Designing a minibinder against a Caldilineaceae ester cyclase

A phenylalanine in a surface loop, two places along from a tryptophan, marked this site on an ester cyclase from a Caldilineaceae bacterium. The binder was a 68-residue miniprotein. Structures and binding effects alike were computed, with a model rating each interface, and nothing was measured.

The target sequence, possibly one domain of the protein: MMTESNIQLVREWVEVGWNQSDPDRLADFFPPTFMNEGQPATVDVLIQWNERQRTAFPDIHYEIEDIFATDDRVALRWMATATHTGTLWGFIPSTRKHASWKGIHMLRIVDGRIAEIWATSDIPSMLQQLGVTLQLPEST

The starting binder: MILKFDYEVDPENNTVTITADSLDNGIRKATFTLEELKVMFFSIQGNDPLSRAIKSVLRELIEELEAQ

Predicted complex (target, then binder):
Amino acid sequence: MMTESNIQLVREWVEVGWNQSDPDRLADFFPPTFMNEGQPATVDVLIQWNERQRTAFPDIHYEIEDIFATDDRVALRWMATATHTGTLWGFIPSTRKHASWKGIHMLRIVDGRIAEIWATSDIPSMLQQLGVTLQLPEST
Amino acid sequence: MILKFDYEVDPENNTVTITADSLDNGIRKATFTLEELKVMFFSIQGNDPLSRAIKSVLRELIEELEAQ
Repeated sequence: MMTESNIQLVREWVEVGWNQSDPDRLADFFPPTFMNEGQPATVDVLIQWNERQRTAFPDIHYEIEDIFATDDRVALRWMATATHTGTLWGFIPSTRKHASWKGIHMLRIVDGRIAEIWATSDIPSMLQQLGVTLQLPEST
Repeated sequence: MILKFDYEVDPENNTVTITADSLDNGIRKATFTLEELKVMFFSIQGNDPLSRAIKSVLRELIEELEAQ
């Protein structure tokens, strides 16, 4: 059924795009332009994001904890596990600590491709496990 | 580890340099182009207060560079 094939598409995207981080295969999952958090995006955004993630967490792995679909929507709940051995976001030096954190994606599928992405993840839990506290800039 | 941040816009090169001071682990600097700031902004996927604060700072920097 269409909902079953939509779930399979998303499972494959997680394995190929997130766990294998294969840039040559990412275009298979998306139209030329898709919506990411309410903004137009291309696969290049995801490739750059994957590169940054794997710089900080070369061993990062994602596990789907739950996934379901209705009509053209897919929702999934996931967990990431990783060891922080590289620089995170360009300025957080390696802590050598292990972290696991969770997130959720909500997706819209159109013509067998992912046309819309909404996501949230537990960044504070990840930073807390790394022992990192951020003090953001205040007004000058 | 506590990281204190500051930033400096370079309008001539259309970049931002972020300085992160860890007090006990030294100072790190990273320079970002507008394109790189956009990648960082869209890579923060949380809606918790910390994620929103980080995204708000990034959005302000992106808007400042785009206003040149």

That phenylalanine was the target's Phe91, and binder side chains from three strands gathered around it. The binder's first strand paired with the target's backbone at Gly131, Thr133 and Gln135, while its first helix and the following loop reached the target's Trp49, Trp89 and Ser121. The starting design served as the current lead until an edit improved on it.

Trial 1. Binder isoleucine 2, which rested against the target's Gln135 from the first strand, was changed to valine. The variant scored about level with the current lead and was not kept. Valine held the same contact, and since both residues suit strands, the missing carbon probably mattered little.

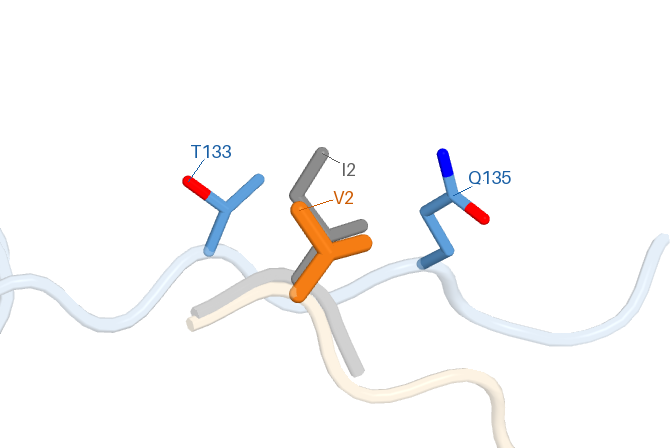
Isoleucine 2 to valine near the target's Thr133 and Gln135, with the old side chain gray, the new one orange and target residues blue. In every panel, a dashed line is a polar contact in that particular model; a bond that most other predictions lack is treated as absent in the text.

Trial 2. In the binder's third strand, arginine 28 lay against the target's Pro93, and the edit made it isoleucine. This scored above the current lead and replaced it. Isoleucine still met Pro93, while the binder's Phe32 picked up the target's Gly90 and its Phe42 picked up Asn36 and Trp49. A compact, nonpolar side chain likely suited the proline ring better than a long, charged one.

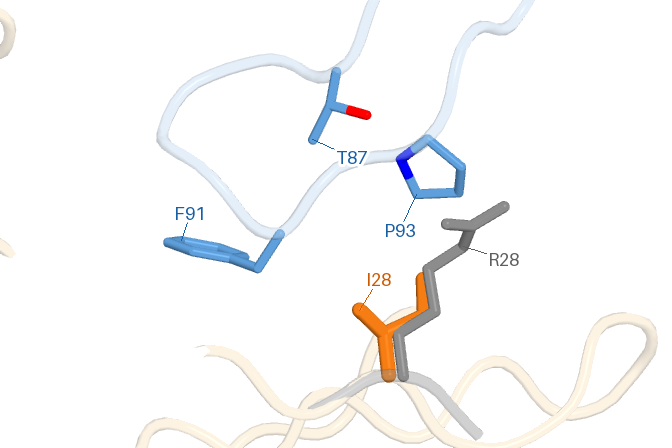
Arginine 28 to isoleucine, with the target's Thr87, Phe91 and Pro93.

Trial 3. The edit was glutamine 45 to asparagine, in the binder loop whose backbone hydrogen-bonded to the target's Ser121. The score was essentially unchanged, so glutamine stayed. Asparagine kept the backbone pairing, touched the target's Ala119 and Thr120, and added hydrogen bonds to Thr120 and Ser121. Such bonds may only have replaced ones otherwise made with water.

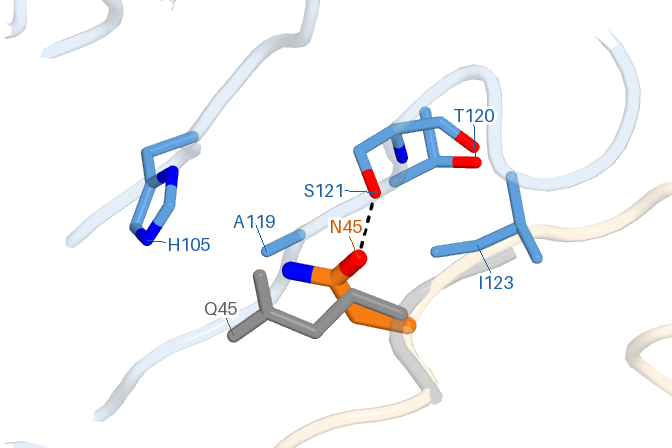
Glutamine 45 to asparagine, with the target's His105, Ala119, Thr120, Ser121 and Ile123.

Trial 4. Asparagine 25, a binder loop residue with no lasting target contact, became alanine. The result was roughly a tie, and the current lead stood. Alanine made no steady contact either, consistent with a position outside the interface.

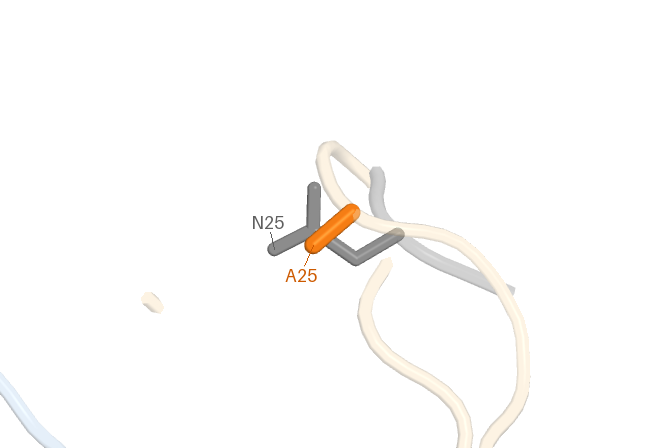
Asparagine 25 to alanine, with no target residue near enough to draw.

Trial 5. Alanine 20 grazed the target's Phe91 from the binder's second strand and was changed to phenylalanine. The design scored below the current lead and was dropped. The model could not place this binder with confidence, leaving no contacts to interpret. Possibly the space beside Phe91 was too tight for another ring.

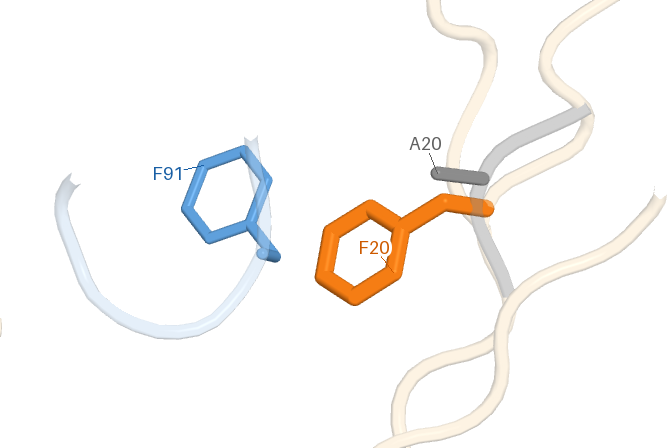
Alanine 20 to phenylalanine beside the target's Phe91.

Trial 6. Next came phenylalanine 5 to histidine. The binder's original ring touched the target's Phe91, Leu134, Leu136 and Pro137, and its backbone paired with Gln135. The variant fell far below the current lead and was discarded. No reliable bound arrangement emerged. A plausible cause was histidine's polar nitrogens, which need hydrogen-bond partners that these nonpolar side chains cannot supply.

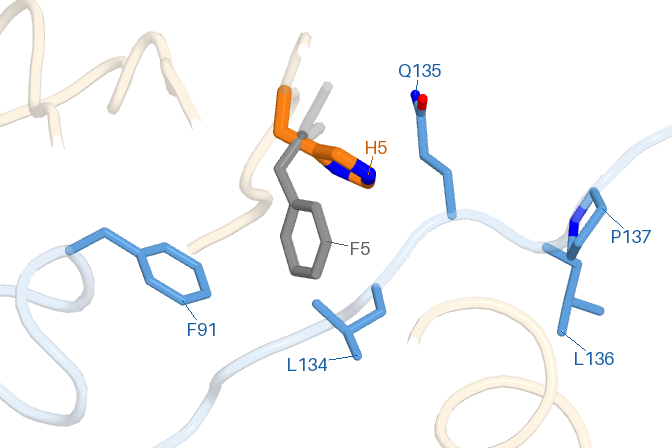
Phenylalanine 5 to histidine, with the target's Phe91 and Leu134 through Pro137.

Trial 7. At the same nonpolar patch, binder phenylalanine 5 was changed to alanine. It scored about even with the current lead, which remained in place. All the side-chain packing at this position vanished, but the backbone pairing with the target's Gln135 survived. The ring therefore seemed dispensable, suggesting that histidine's trouble had been its polarity.

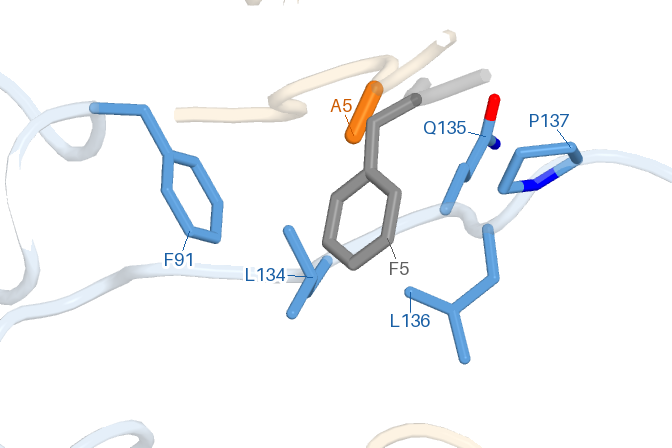
Phenylalanine 5 to alanine, with the target's Phe91 and Leu134 through Pro137.

Trial 8. Binder leucine 3 nestled against the target's Ile92, Pro93 and Leu134 and paired through its backbone with Thr133 and Gln135. Changing it to serine gave a score below the current lead, and leucine was retained. The predicted placement was too uncertain to read contacts from. A small, polar serine probably left this hydrophobic spot poorly covered.

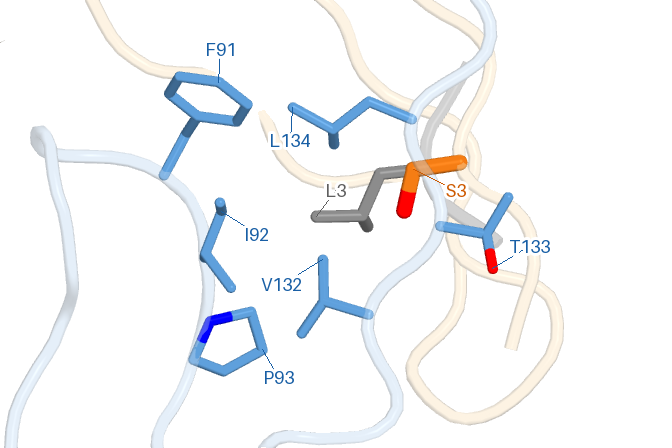
Leucine 3 to serine, with the target's Phe91 through Pro93 and Val132 through Leu134.

Trial 9. In the binder's first helix, methionine 40 touched the target's Trp89 and Phe91, and it was replaced by leucine. The design scored far above the current lead and took over. Leucine touched only Trp89, but the binder's Ile28 now reached Phe91 and its Asn47 hydrogen-bonded to the target's Thr120, while its Phe32 lost Gly90. The less flexible leucine may have seated the helix better, though the contacts alone did not explain so large a gain.

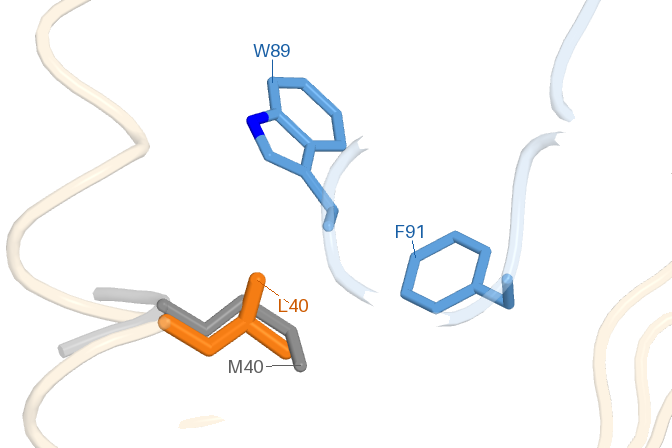
Methionine 40 to leucine, with the target's Trp89 and Phe91.

Trial 10. Isoleucine 44, just past that binder helix, leaned on the target's Trp89 and was changed to leucine. This landed below the current lead and was set aside. Leucine kept Trp89 and added the target's Ile123. The binder's Gln45 gained contacts with the target's Ala119 and Thr120, but its Asn47 lost the bonds to Thr120 and its Val39 lost Trp49. Moving the side chain's branch point may have shifted the loop.

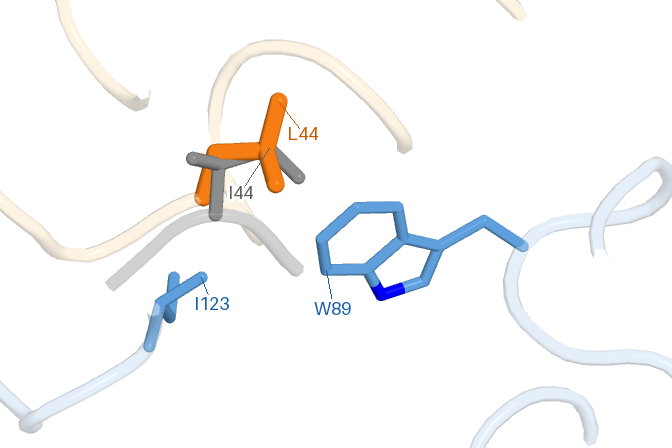
Isoleucine 44 to leucine, with the target's Trp89 and Ile123.

Trial 11. The edit proline 11 to leucine fell in a binder loop that made no consistent contact with the target. The score hardly moved, and proline stayed. Leucine also remained clear of the interface, and the binder's Phe5 lost the target's Leu134 at no evident cost.

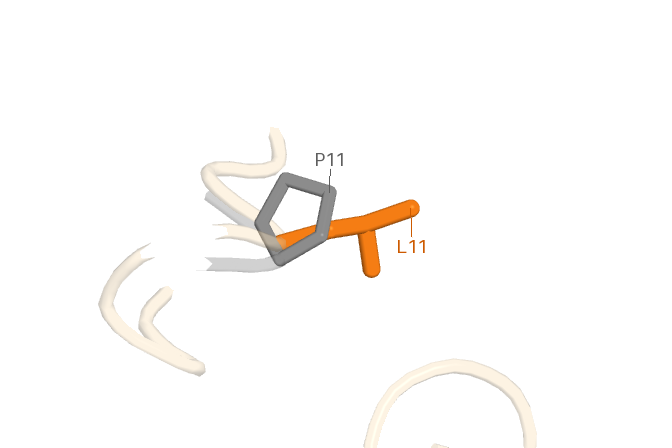
Proline 11 to leucine, with no target residue within drawing range.

Trial 12. Serine 43, at the end of the binder's first helix, brushed the target's Trp49 and Trp89 and was changed to proline. The variant scored far below the current lead and went no further. Proline settled against Trp49, but the binder's Phe42 lost both that residue and the target's Leu46, amid other shifts. Proline lacks a backbone NH for helical hydrogen bonding, so it likely distorted this turn.

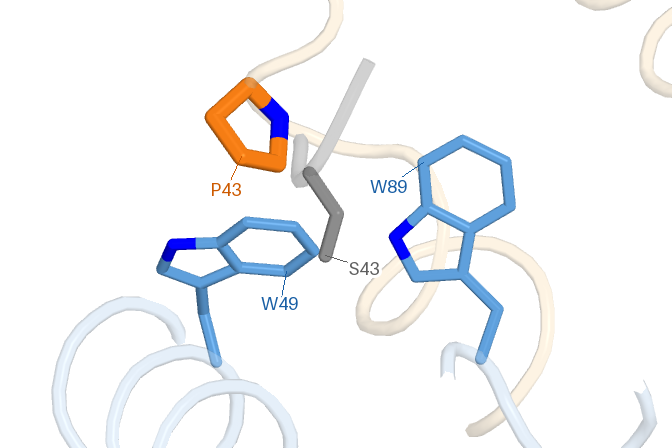
Serine 43 to proline, with the target's Trp49 and Trp89.

Trial 13. Binder valine 39, a helix residue touching the target's Gln48 and Trp49, became isoleucine. It scored on a par with the current lead and was not adopted. Both contacts persisted. The binder's Glu36 gained a salt bridge to the target's Arg52 and its Ser43 a hydrogen bond to Trp49, while its Asn47 lost one to Thr120. There appeared to be room for the extra carbon, but no reward.

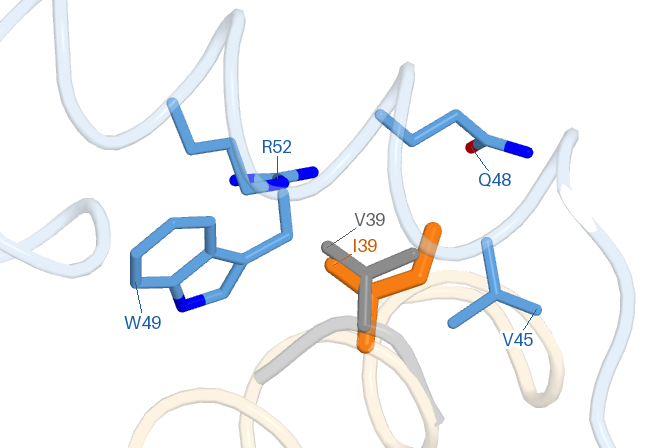
Valine 39 to isoleucine, with the target's Val45, Gln48, Trp49 and Arg52.

Trial 14. Binder isoleucine 44, resting on the target's Trp89, was this time changed to methionine. The score came in below the current lead, so isoleucine remained. Methionine still touched Trp89 and a few contacts appeared elsewhere, but the binder's Asn47 lost its side-chain bond to the target's Thr120. Like leucine, methionine has no branch next to the backbone, which may have been what steadied this loop.

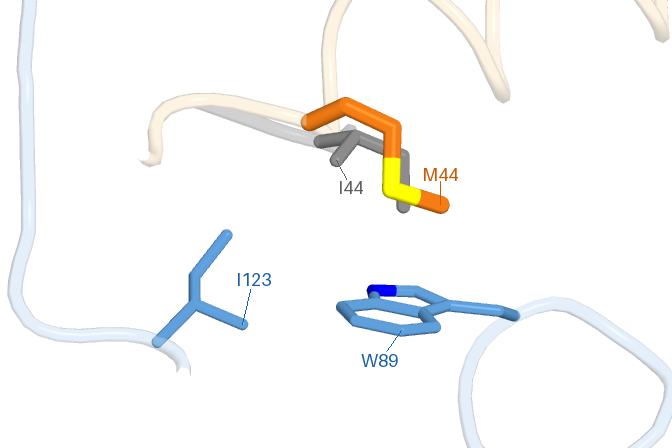
Isoleucine 44 to methionine, with the target's Trp89 and Ile123.

Trial 15. Aspartate 48 sat against the target's Pro124 just before the binder's second helix, and the edit made it histidine. This scored below the current lead and was not carried forward. Histidine kept the Pro124 contact, but the binder's Asn47 lost its bonds to the target's Thr120, despite new packing elsewhere. Aspartate often caps the start of a helix, and that role may have been lost.

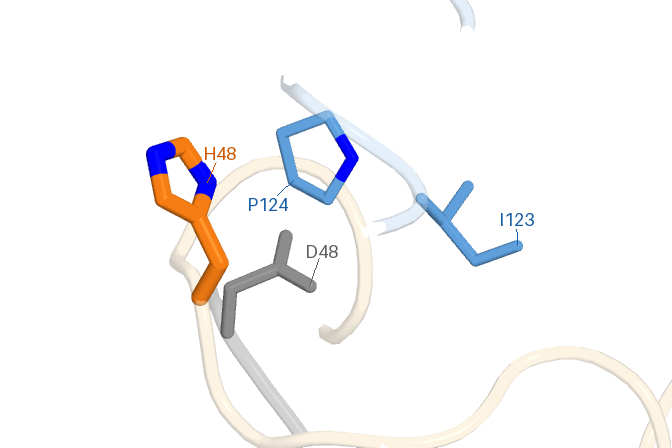
Aspartate 48 to histidine, with the target's Ile123 and Pro124.

Trial 16. The same binder residue beside the target's Pro124 took another edit, aspartate 48 to arginine. The current lead stayed, as the variant scored below it. Arginine touched Pro124 and formed a salt bridge with the target's Asp122, yet the binder's Phe42 moved from the target's Asn36, Leu46 and Trp49 to Gln39. As with histidine, losing the short acidic side chain may have unsettled the neighboring structure.

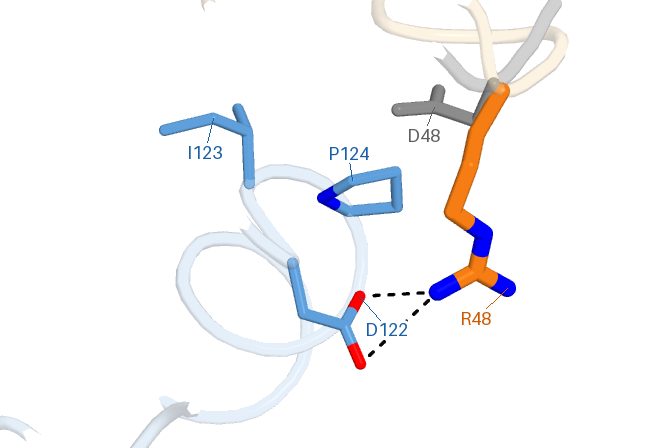
Aspartate 48 to arginine, with the target's Asp122, Ile123 and Pro124.

Trial 17. Binder phenylalanine 5, then touching the target's Phe91, Leu134 and Leu136, was changed to leucine. Scoring above the current lead, this design succeeded it. Leucine kept Phe91, Leu134 and the backbone pairing with Gln135, but gave up Leu136. A backbone hydrogen bond to the target's Thr120 also passed from the binder's Asn47 to its Gln45. Leucine perhaps offered packing that alanine lacked, with an easier fit than phenylalanine and none of histidine's polarity.

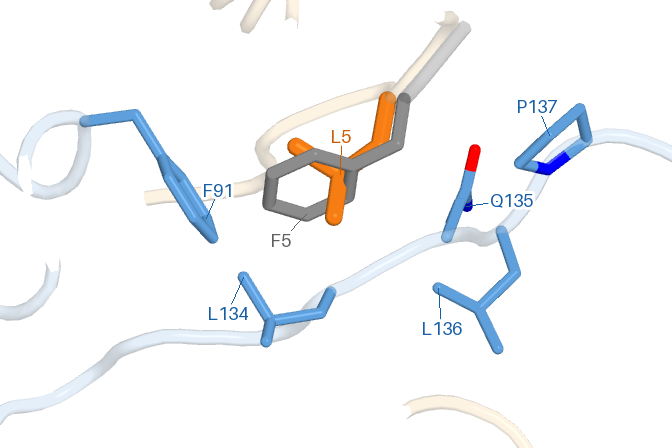
Phenylalanine 5 to leucine, with the target's Phe91 and Leu134 through Pro137.

Trial 18. Isoleucine 44 to leucine was tried on the updated binder, where isoleucine still met the target's Trp89. It again scored below the current lead and was dropped. Leucine kept Trp89, the binder's Ser43 hydrogen-bonded to the target's Trp49, and its Gln45 touched Ala119. No contact was lost, so the bonds broken in earlier trials could not be the whole explanation. A preference for isoleucine's shape remained the likeliest reading.

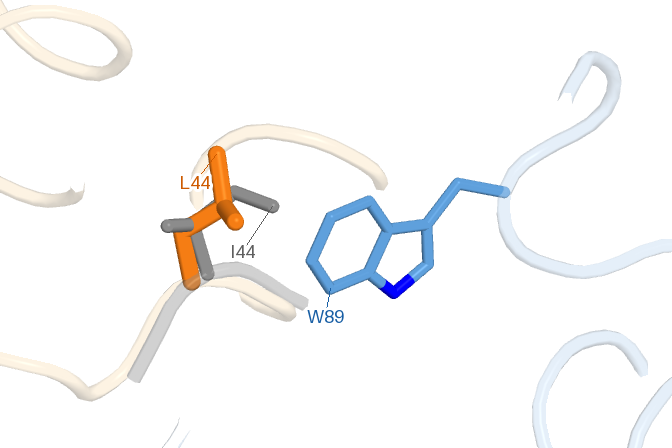
Isoleucine 44 to leucine beside the target's Trp89.

The best design came from trial 17 and carried three edits: arginine 28 to isoleucine, methionine 40 to leucine and phenylalanine 5 to leucine. It scored far above the start, with a confidently predicted interface.

Its sequence: MILKLDYEVDPENNTVTITADSLDNGIIKATFTLEELKVLFFSIQGNDPLSRAIKSVLRELIEELEAQ

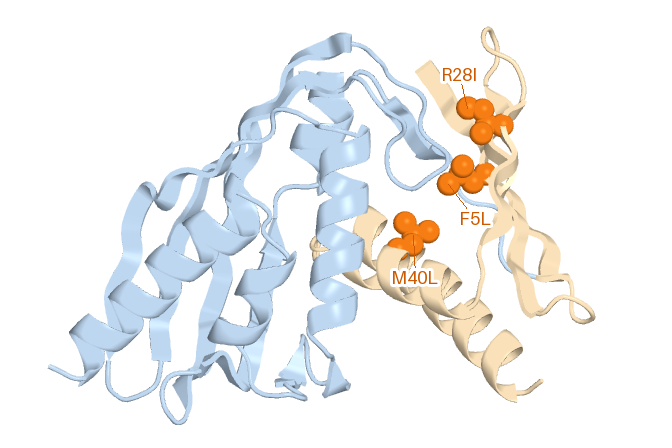
The final complex, with the target pale blue, the binder pale orange and the side chains that differ from the start as orange spheres.

For this target, the predictions favored a binder strand paired along Gly131 to Gln135, with leucines at binder positions 3 and 5 covering the target's Ile92, Leu134 and Phe91. Around the target's aromatic loop, they favored nonpolar side chains of modest size: binder Ala20 beside Phe91, Ile28 on Pro93, and Leu40 and Ile44 on Trp89. The binder's Phe42, never itself edited, lay against the target's Leu46 and Trp49, and the following loop hydrogen-bonded to Thr120 and Ser121, with aspartate preferred at binder position 48.

The predictions disfavored polar residues at binder positions 3 and 5, a bulky ring at 20, proline at 43, leucine or methionine at 44, and histidine or arginine at 48. Added hydrogen bonds and salt bridges did not reliably raise predicted binding, and every edit that was kept put a branched, nonpolar side chain against a hydrophobic part of the target.